User: The target is protein-tyrosine phosphatase from Negativicoccus succinicivorans.

Target sequence: MKVVFVCTGNTCRSPMAEAMWRYLMKDVTDDSHTVHSAGLAPAIGMPAAPLAVAELSRREIPFSGHTAKALTRDMLQNSDAVVVMTQSQRDLLRRSFGELEKKIQTLGEWSGLGGEIPDPFGGDASLYAQCASSIWEHLAAAKQRLYPEHGDTK

Starting binder: MDRRVRRLLDRFLRRRGISAAFRRRVAEAYRRAPAGARRRLERLLRESEDRPPTEEELLEVVAFVYEQ

Predicted complex (target, then binder):
Amino acid sequence: MKVVFVCTGNTCRSPMAEAMWRYLMKDVTDDSHTVHSAGLAPAIGMPAAPLAVAELSRREIPFSGHTAKALTRDMLQNSDAVVVMTQSQRDLLRRSFGELEKKIQTLGEWSGLGGEIPDPFGGDASLYAQCASSIWEHLAAAKQRLYPEHGDTK
Amino acid sequence: MDRRVRRLLDRFLRRRGISAAFRRRVAEAYRRAPAGARRRLERLLRESEDRPPTEEELLEVVAFVYEQ
Repeated sequence: MKVVFVCTGNTCRSPMAEAMWRYLMKDVTDDSHTVHSAGLAPAIGMPAAPLAVAELSRREIPFSGHTAKALTRDMLQNSDAVVVMTQSQRDLLRRSFGELEKKIQTLGEWSGLGGEIPDPFGGDASLYAQCASSIWEHLAAAKQRLYPEHGDTK
Repeated sequence: MDRRVRRLLDRFLRRRGISAAFRRRVAEAYRRAPAGARRRLERLLRESEDRPPTEEELLEVVAFVYEQ
């Protein structure tokens, strides 16, 4: 499965989701899978936010070399799933790319847990930790739902 | 795009760390946009002038770009 995680800036939520998904999926070797992240209005070329990097480091999740990039039509077309963080982001993309509506879901919808991942921008370490925990929980649920044979046996 | 609107847009984007590349996309969309859409964008930029824009405000700018 080729998945792209999307948030607005591509410096906080979607880079954390990308790193966490790559980490969770490392034991899935019998299926081709890729993960990327992108932004709707990115700080192109900028690294992930320091507090997002700190959360991944604290969780011992590998993360390096991230630079913010824009979501492209090619990414939308070539991905099996386009996973956004909020309903507003989903609705914007679905309005602009109506033919791709079925692959464009919130992380809440994609995981089956519901809810949204609010923007931590301007927040402190506690807000980033809550954001990271929420993303992790959703991604773990998504893996269990999509790859039950890899979740149940461990 | 006139000088005042460009300054408002630059401030808006800089407060969220958004790149000059995106500013160029907004400028291109602004050039194509009808007067009503231009005025709506300008109002949004003025209303967020003295604080970082919210994610919803930023998404309105993204929507403006996609619509033009």

Reply: All structures and changes in binding discussed here are computed, not measured.

User: What does Arg16Trp/Leu58Ala/Leu59Asn do to the binder?

Reply: Arg16 forms a salt bridge with target Asp119 and rests against Phe121. Leu58 contacts target Thr8 and Ala41, and Leu59 contacts target Ser88, Gln89 and Leu92. Predicted affinity is much lower, so the starting design remains the baseline. No reliable bound structure emerges. Losing a charge pair and both leucines' packing probably removes too much support.

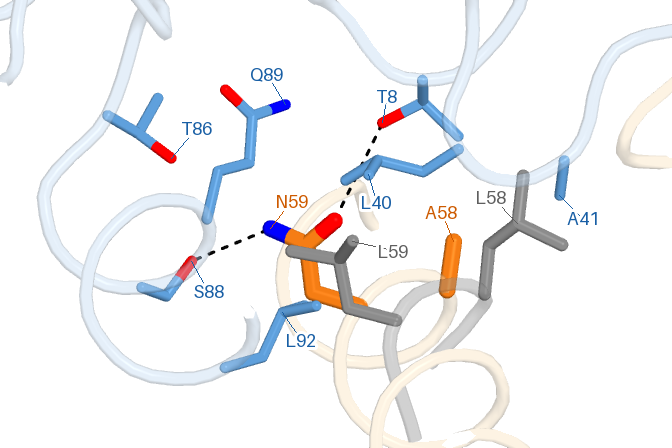
Leu59Asn and Leu58Ala, with old side chains gray and new ones orange, near target residues in blue, including Thr8, Ala41, Gln89 and Leu92. These views use one predicted model apiece and draw its polar contacts as dashes; the text counts only contacts that most of the models share.

User: What about Arg16Lys/Pro52Trp/Leu58Ile?

Reply: Arg16 and Leu58 have the contacts just described, and Pro52 grazes target Phe121. This design has lower predicted affinity and is dropped. Lys16 keeps the salt bridge but loses target Phe121, Trp52 finds no lasting partner, and Ile58 only brushes target Thr8 and Ala41. Side-chain shape may matter even where charge or hydrophobicity is preserved.

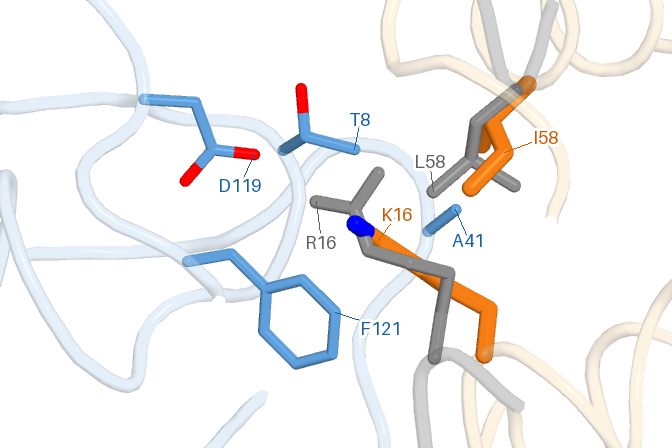
Arg16Lys and Leu58Ile beside target Thr8, Ala41, Asp119 and Phe121.

User: And Arg16Ile/Phe22Tyr/Glu55Gln?

Reply: Arg16 pairs with target Asp119, and Phe22 touches target Ala41. Glu55 forms a salt bridge with target Arg13 and hydrogen bonds with Thr8 and Gln89. Predicted affinity falls far below the baseline. Tyr22 still touches target Ala41, but Ile16 disengages and Gln55 merely grazes target Thr8. Binder Ser19 also loses its backbone-to-backbone bond with target Pro42. New salt bridges to target Arg95 apparently cannot replace the original ones.

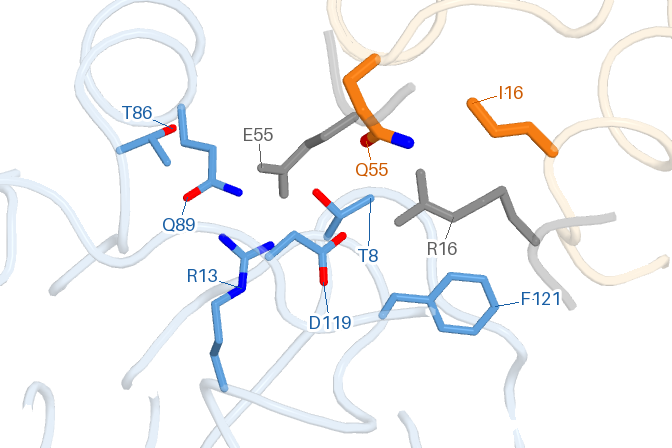
Glu55Gln and Arg16Ile near target Thr8, Arg13, Gln89, Asp119 and Phe121.

User: How does Pro52Gly/Glu56Leu/Leu58Phe/Glu67Val fare?

Reply: Glu56 hydrogen-bonds to target Ser88, and Leu58 lies against target Thr8 and Ala41. Pro52 and Glu67 skim target Phe121 and Arg95, respectively. Predicted affinity is much lower, with no dependable placement on the target. Phenylalanine may be too bulky at 58, though its effect is not isolated.

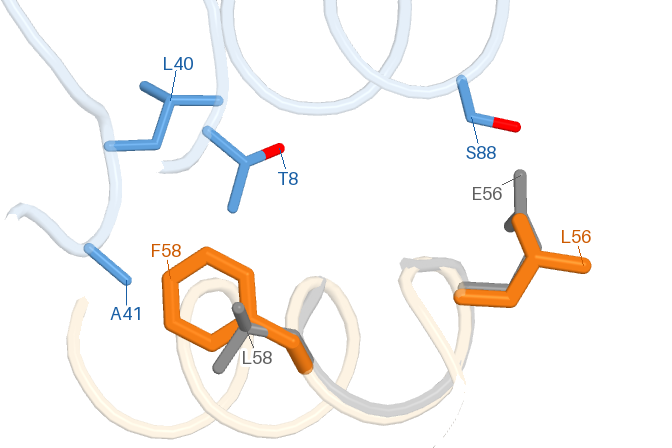
Leu58Phe and Glu56Leu overlaid on the baseline pose, with target Thr8, Leu40, Ala41 and Ser88.

User: What happens with Ile18Val/Glu42Arg/Glu67Ala?

Reply: Ile18 contacts target Ala41 and Pro42, Glu42 has no stable target contact, and Glu67 skims target Arg95. Predicted affinity is higher, and all three substitutions enter the baseline. Val18 retains only target Ala41, while Arg42 and Ala67 make no lasting contact, so the contacts do not explain the gain.

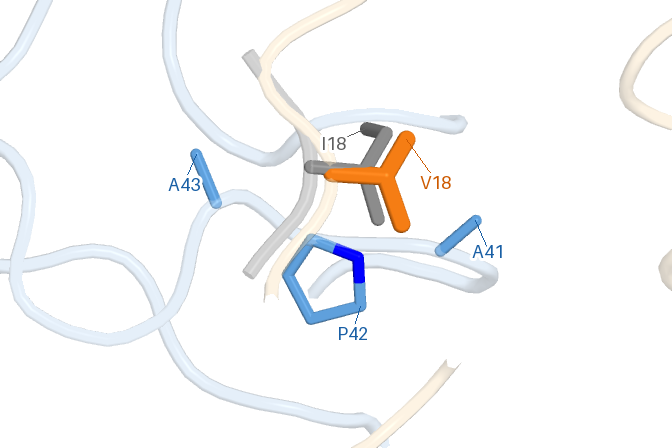
Ile18Val beside target Ala41, Pro42 and Ala43.

User: What about Ala21Glu?

Reply: Ala21 lightly touches target Ile44. Predicted affinity is about the same, so the baseline keeps alanine. Glu21 rests more fully against that isoleucine, but a charged side chain may gain little from a hydrophobic partner.

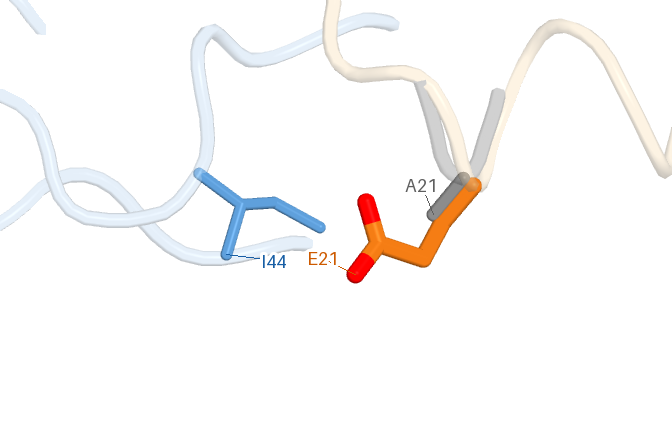
Ala21Glu beside target Ile44.

User: And Phe64Val?

Reply: Phe64 has no persistent target contact. The substitution gives higher predicted affinity and is carried forward. Val64 also stays off the target, but binder Ser19 gains contact with target Ala43 and a hydrogen bond to the Ile44 backbone, and binder Phe22 reaches target Leu40. Binder Val62 and Tyr66 lose some packing. The smaller side chain may let the binder's helices settle differently.

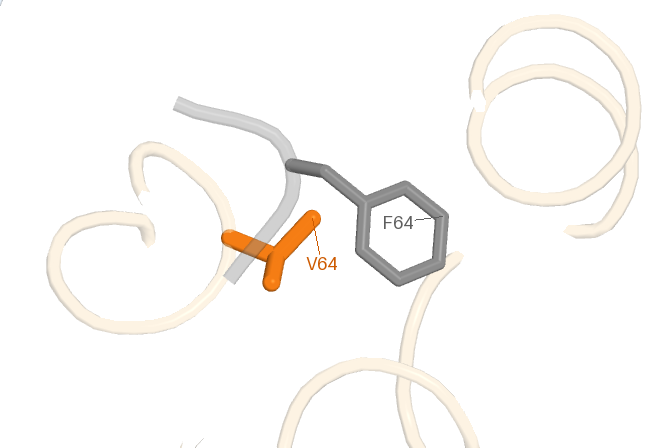
Phe64Val, with no target residue close enough to draw.

User: What does Glu55Tyr/Glu56Pro/Tyr66Arg/Ala67Arg do?

Reply: Glu55 bonds with target Thr8, Arg13 and Gln89, and Glu56 with target Ser88. Tyr66 contacts target Leu40, Leu92 and Ser96, the last of which Ala67 also grazes. Predicted affinity is far lower, and no trustworthy complex is modelled. Plausible causes include the lost salt bridge, proline in a helix, and charge against leucines.

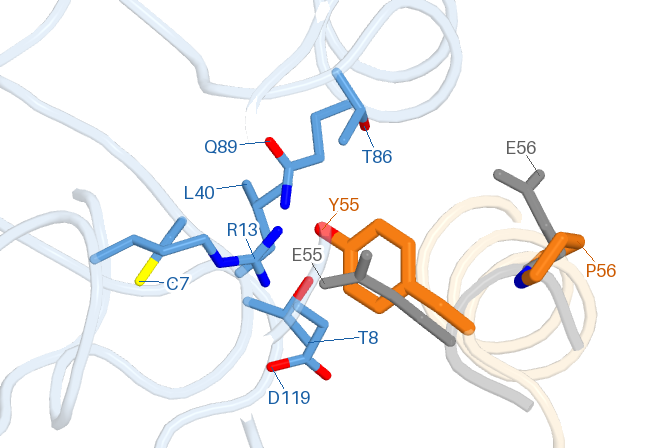
Glu55Tyr and Glu56Pro overlaid on the baseline pose, near target Thr8, Arg13, Gln89 and Asp119.

User: How about Glu49Arg?

Reply: Glu49 sits in a loop without a regular target partner. Predicted affinity is essentially unchanged, and the baseline stands. Arg49 finds no partner either, which probably explains why reversing the charge matters so little.

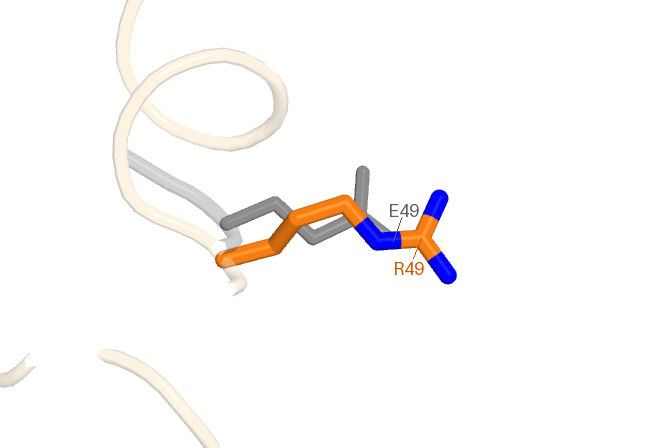
Glu49Arg, with no target residue near enough to show.

User: And Glu56Lys?

Reply: Glu56 hydrogen-bonds to target Ser88. Predicted affinity holds about level, and glutamate stays. Lys56 only brushes the serine, suggesting that this hydrogen bond contributes little.

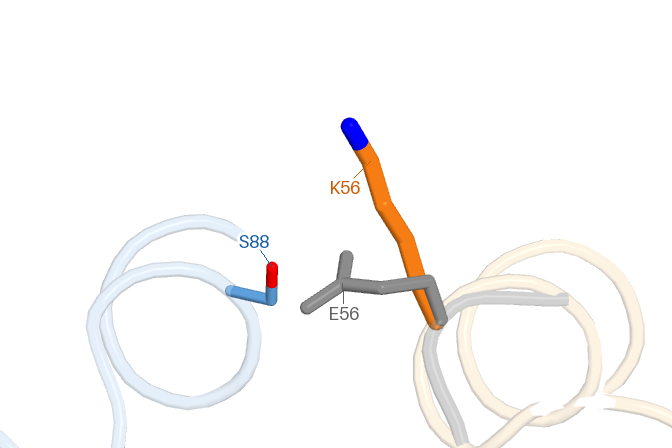
Glu56Lys beside target Ser88.

User: What comes of Ala21Gly/Phe22Thr/Glu55Tyr?

Reply: Ala21 grazes target Ile44, Phe22 now spans target Leu40, Ala41, Pro42, Ile44 and Ala70, and Glu55 holds its polar network around target Arg13. The design has much lower predicted affinity and no reliable bound arrangement. Threonine probably cannot cover the hydrophobic patch, tyrosine lacks glutamate's charge, and glycine may loosen the second helix.

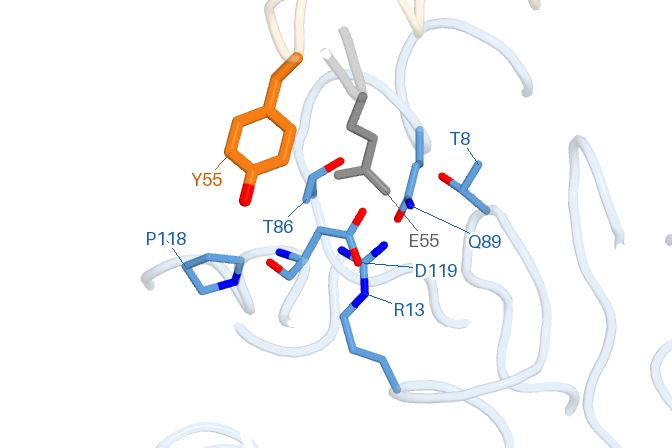
Glu55Tyr overlaid on the baseline pose, near target Thr8, Arg13, Gln89 and Asp119.

User: What about Asp2Ser/Ala21Glu/Leu44Ile/Glu49Arg?

Reply: Of these binder residues, only Ala21 reaches the target, lightly touching its Ile44. Predicted affinity comes out higher, making this the baseline. Glu21 lies against target Ile44, and the others remain out of steady contact. Ala21Glu and Glu49Arg were each neutral alone, so the gain may come from the other two or from the combination; the contacts do not settle it.

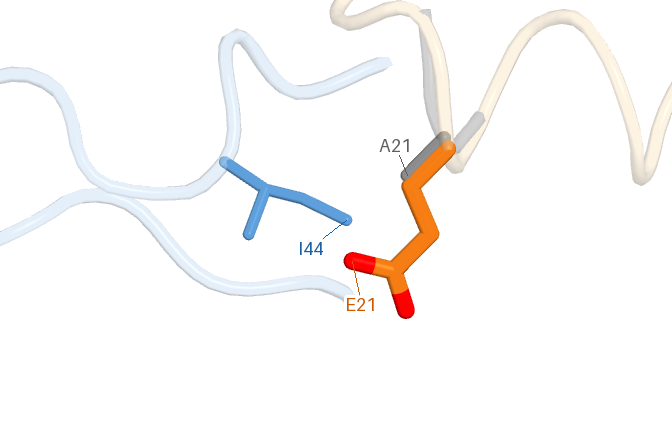
Ala21Glu in this design, beside target Ile44.

User: How does Glu55Asp fare?

Reply: Glu55 bonds with target Thr8, Arg13 and Gln89, close to the like-charged Asp119. Predicted affinity is lower, so glutamate stays. Asp55 keeps the bonds to target Arg13 and Thr8, but loses the Gln89 bond and the packing against Thr8. One methylene shorter, it seems unable to reach every partner.

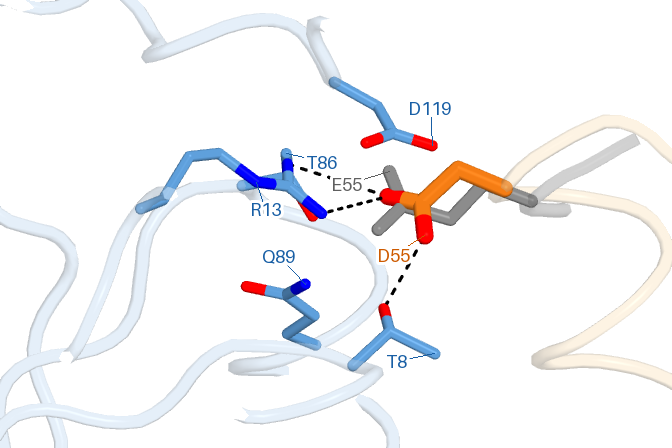
Glu55Asp among target Thr8, Arg13, Thr86, Gln89 and Asp119.

User: And Phe22Ile/Glu55Ala/Tyr66Lys/Gln68Arg?

Reply: Phe22 covers the patch around target Ala41, Glu55 pairs with target Arg13, Tyr66 lies against target Leu40, Leu92 and Phe97, and Gln68 skims target Arg73. Predicted affinity is much lower, and the binder's placement is uncertain. Removing two aromatic rings and the carboxylate together probably strips away several anchors.

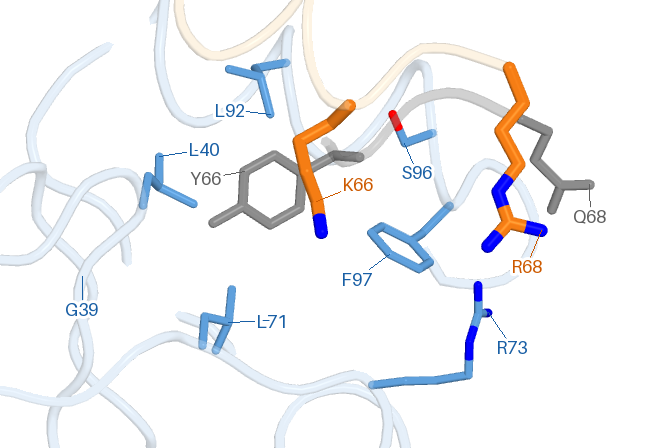
Tyr66Lys and Gln68Arg overlaid on the baseline pose, near target Leu40, Arg73, Leu92 and Phe97.

User: What does Val62Phe do?

Reply: Val62, in the fourth helix, touches target Ala41. Predicted affinity drops sharply, and the baseline keeps valine. Phe62 still touches that alanine, but binder Val18 loses it, and binder Ser19 loses its hydrogen bonds to target Pro42. The larger ring probably pushes the binder's loop away from the target.

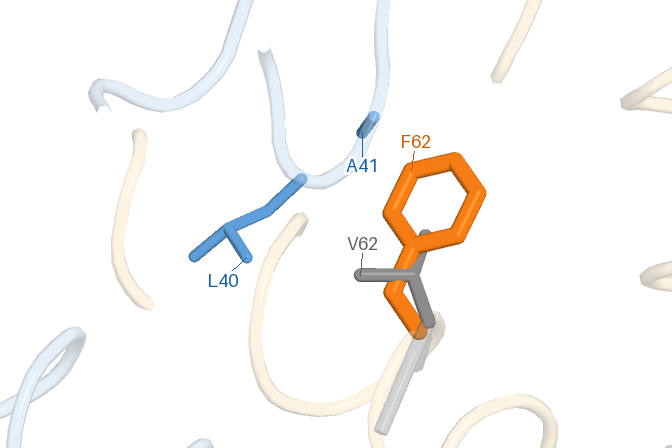
Val62Phe beside target Leu40 and Ala41.

User: What about Tyr66Asn?

Reply: Tyr66 nestles against target Leu40, Leu92 and Phe97, with hydrogen bonds to the Leu40 backbone and to Ser96. The result is far lower predicted affinity, so tyrosine stays. Asn66 makes only a hydrogen bond to target Ser96, and binder Ser19 and Glu21 lose contacts too. A small polar side chain apparently cannot fill this hydrophobic site, which may help steady the whole interface.

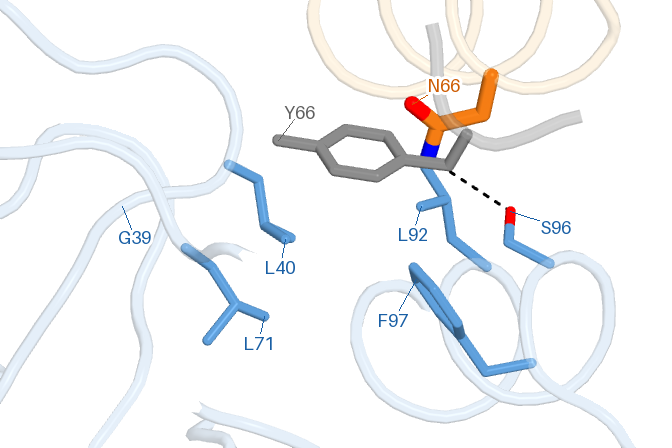
Tyr66Asn near target Leu40, Leu71, Leu92, Ser96 and Phe97.

User: Which design is best overall?

Reply: It is the one carrying Asp2Ser/Ile18Val/Ala21Glu/Glu42Arg/Leu44Ile/Glu49Arg/Phe64Val/Glu67Ala. Its predicted affinity is much higher than the starting design's, and its interface is modelled with confidence.

Final sequence: MSRRVRRLLDRFLRRRGVSAEFRRRVAEAYRRAPAGARRRLRRILRESRDRPPTEEELLEVVAVVYAQ

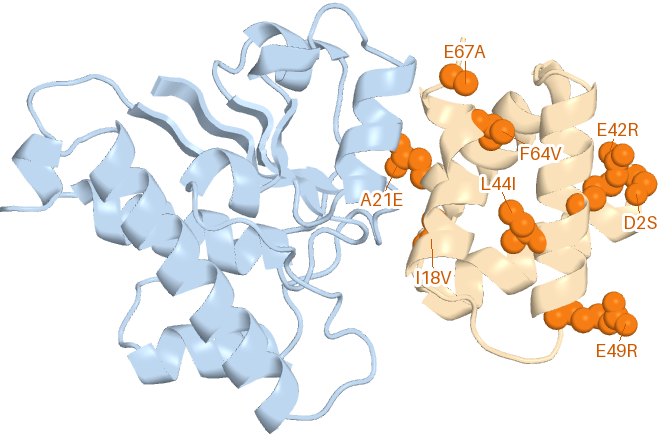
The final complex, with the target pale blue, the binder pale orange and side chains that differ from the start as orange spheres.

User: What does this target want from a binder?

Reply: The predictions favor glutamate at binder position 55, long enough to reach target Thr8, Arg13 and Gln89, and tyrosine at 66, against target Leu40, Leu92 and Phe97. They also favor a compact residue such as valine at 62, which appears to let binder Ser19 bond to the target backbone at Pro42. Single substitutions support all three.

Evidence from combined substitutions is less direct, but favors keeping Phe22 on the target's hydrophobic loop from Leu40 to Ile44, Arg16 against target Asp119 and Phe121, and leucines at 58 and 59. Binder positions 49 and 56 tolerate charge reversal, and changes outside the contact surface, such as valine at 64, can raise predicted affinity. The changes to avoid are shortening or neutralizing Glu55, adding bulk at 62, and trading the hydrophobic anchors for small or charged side chains.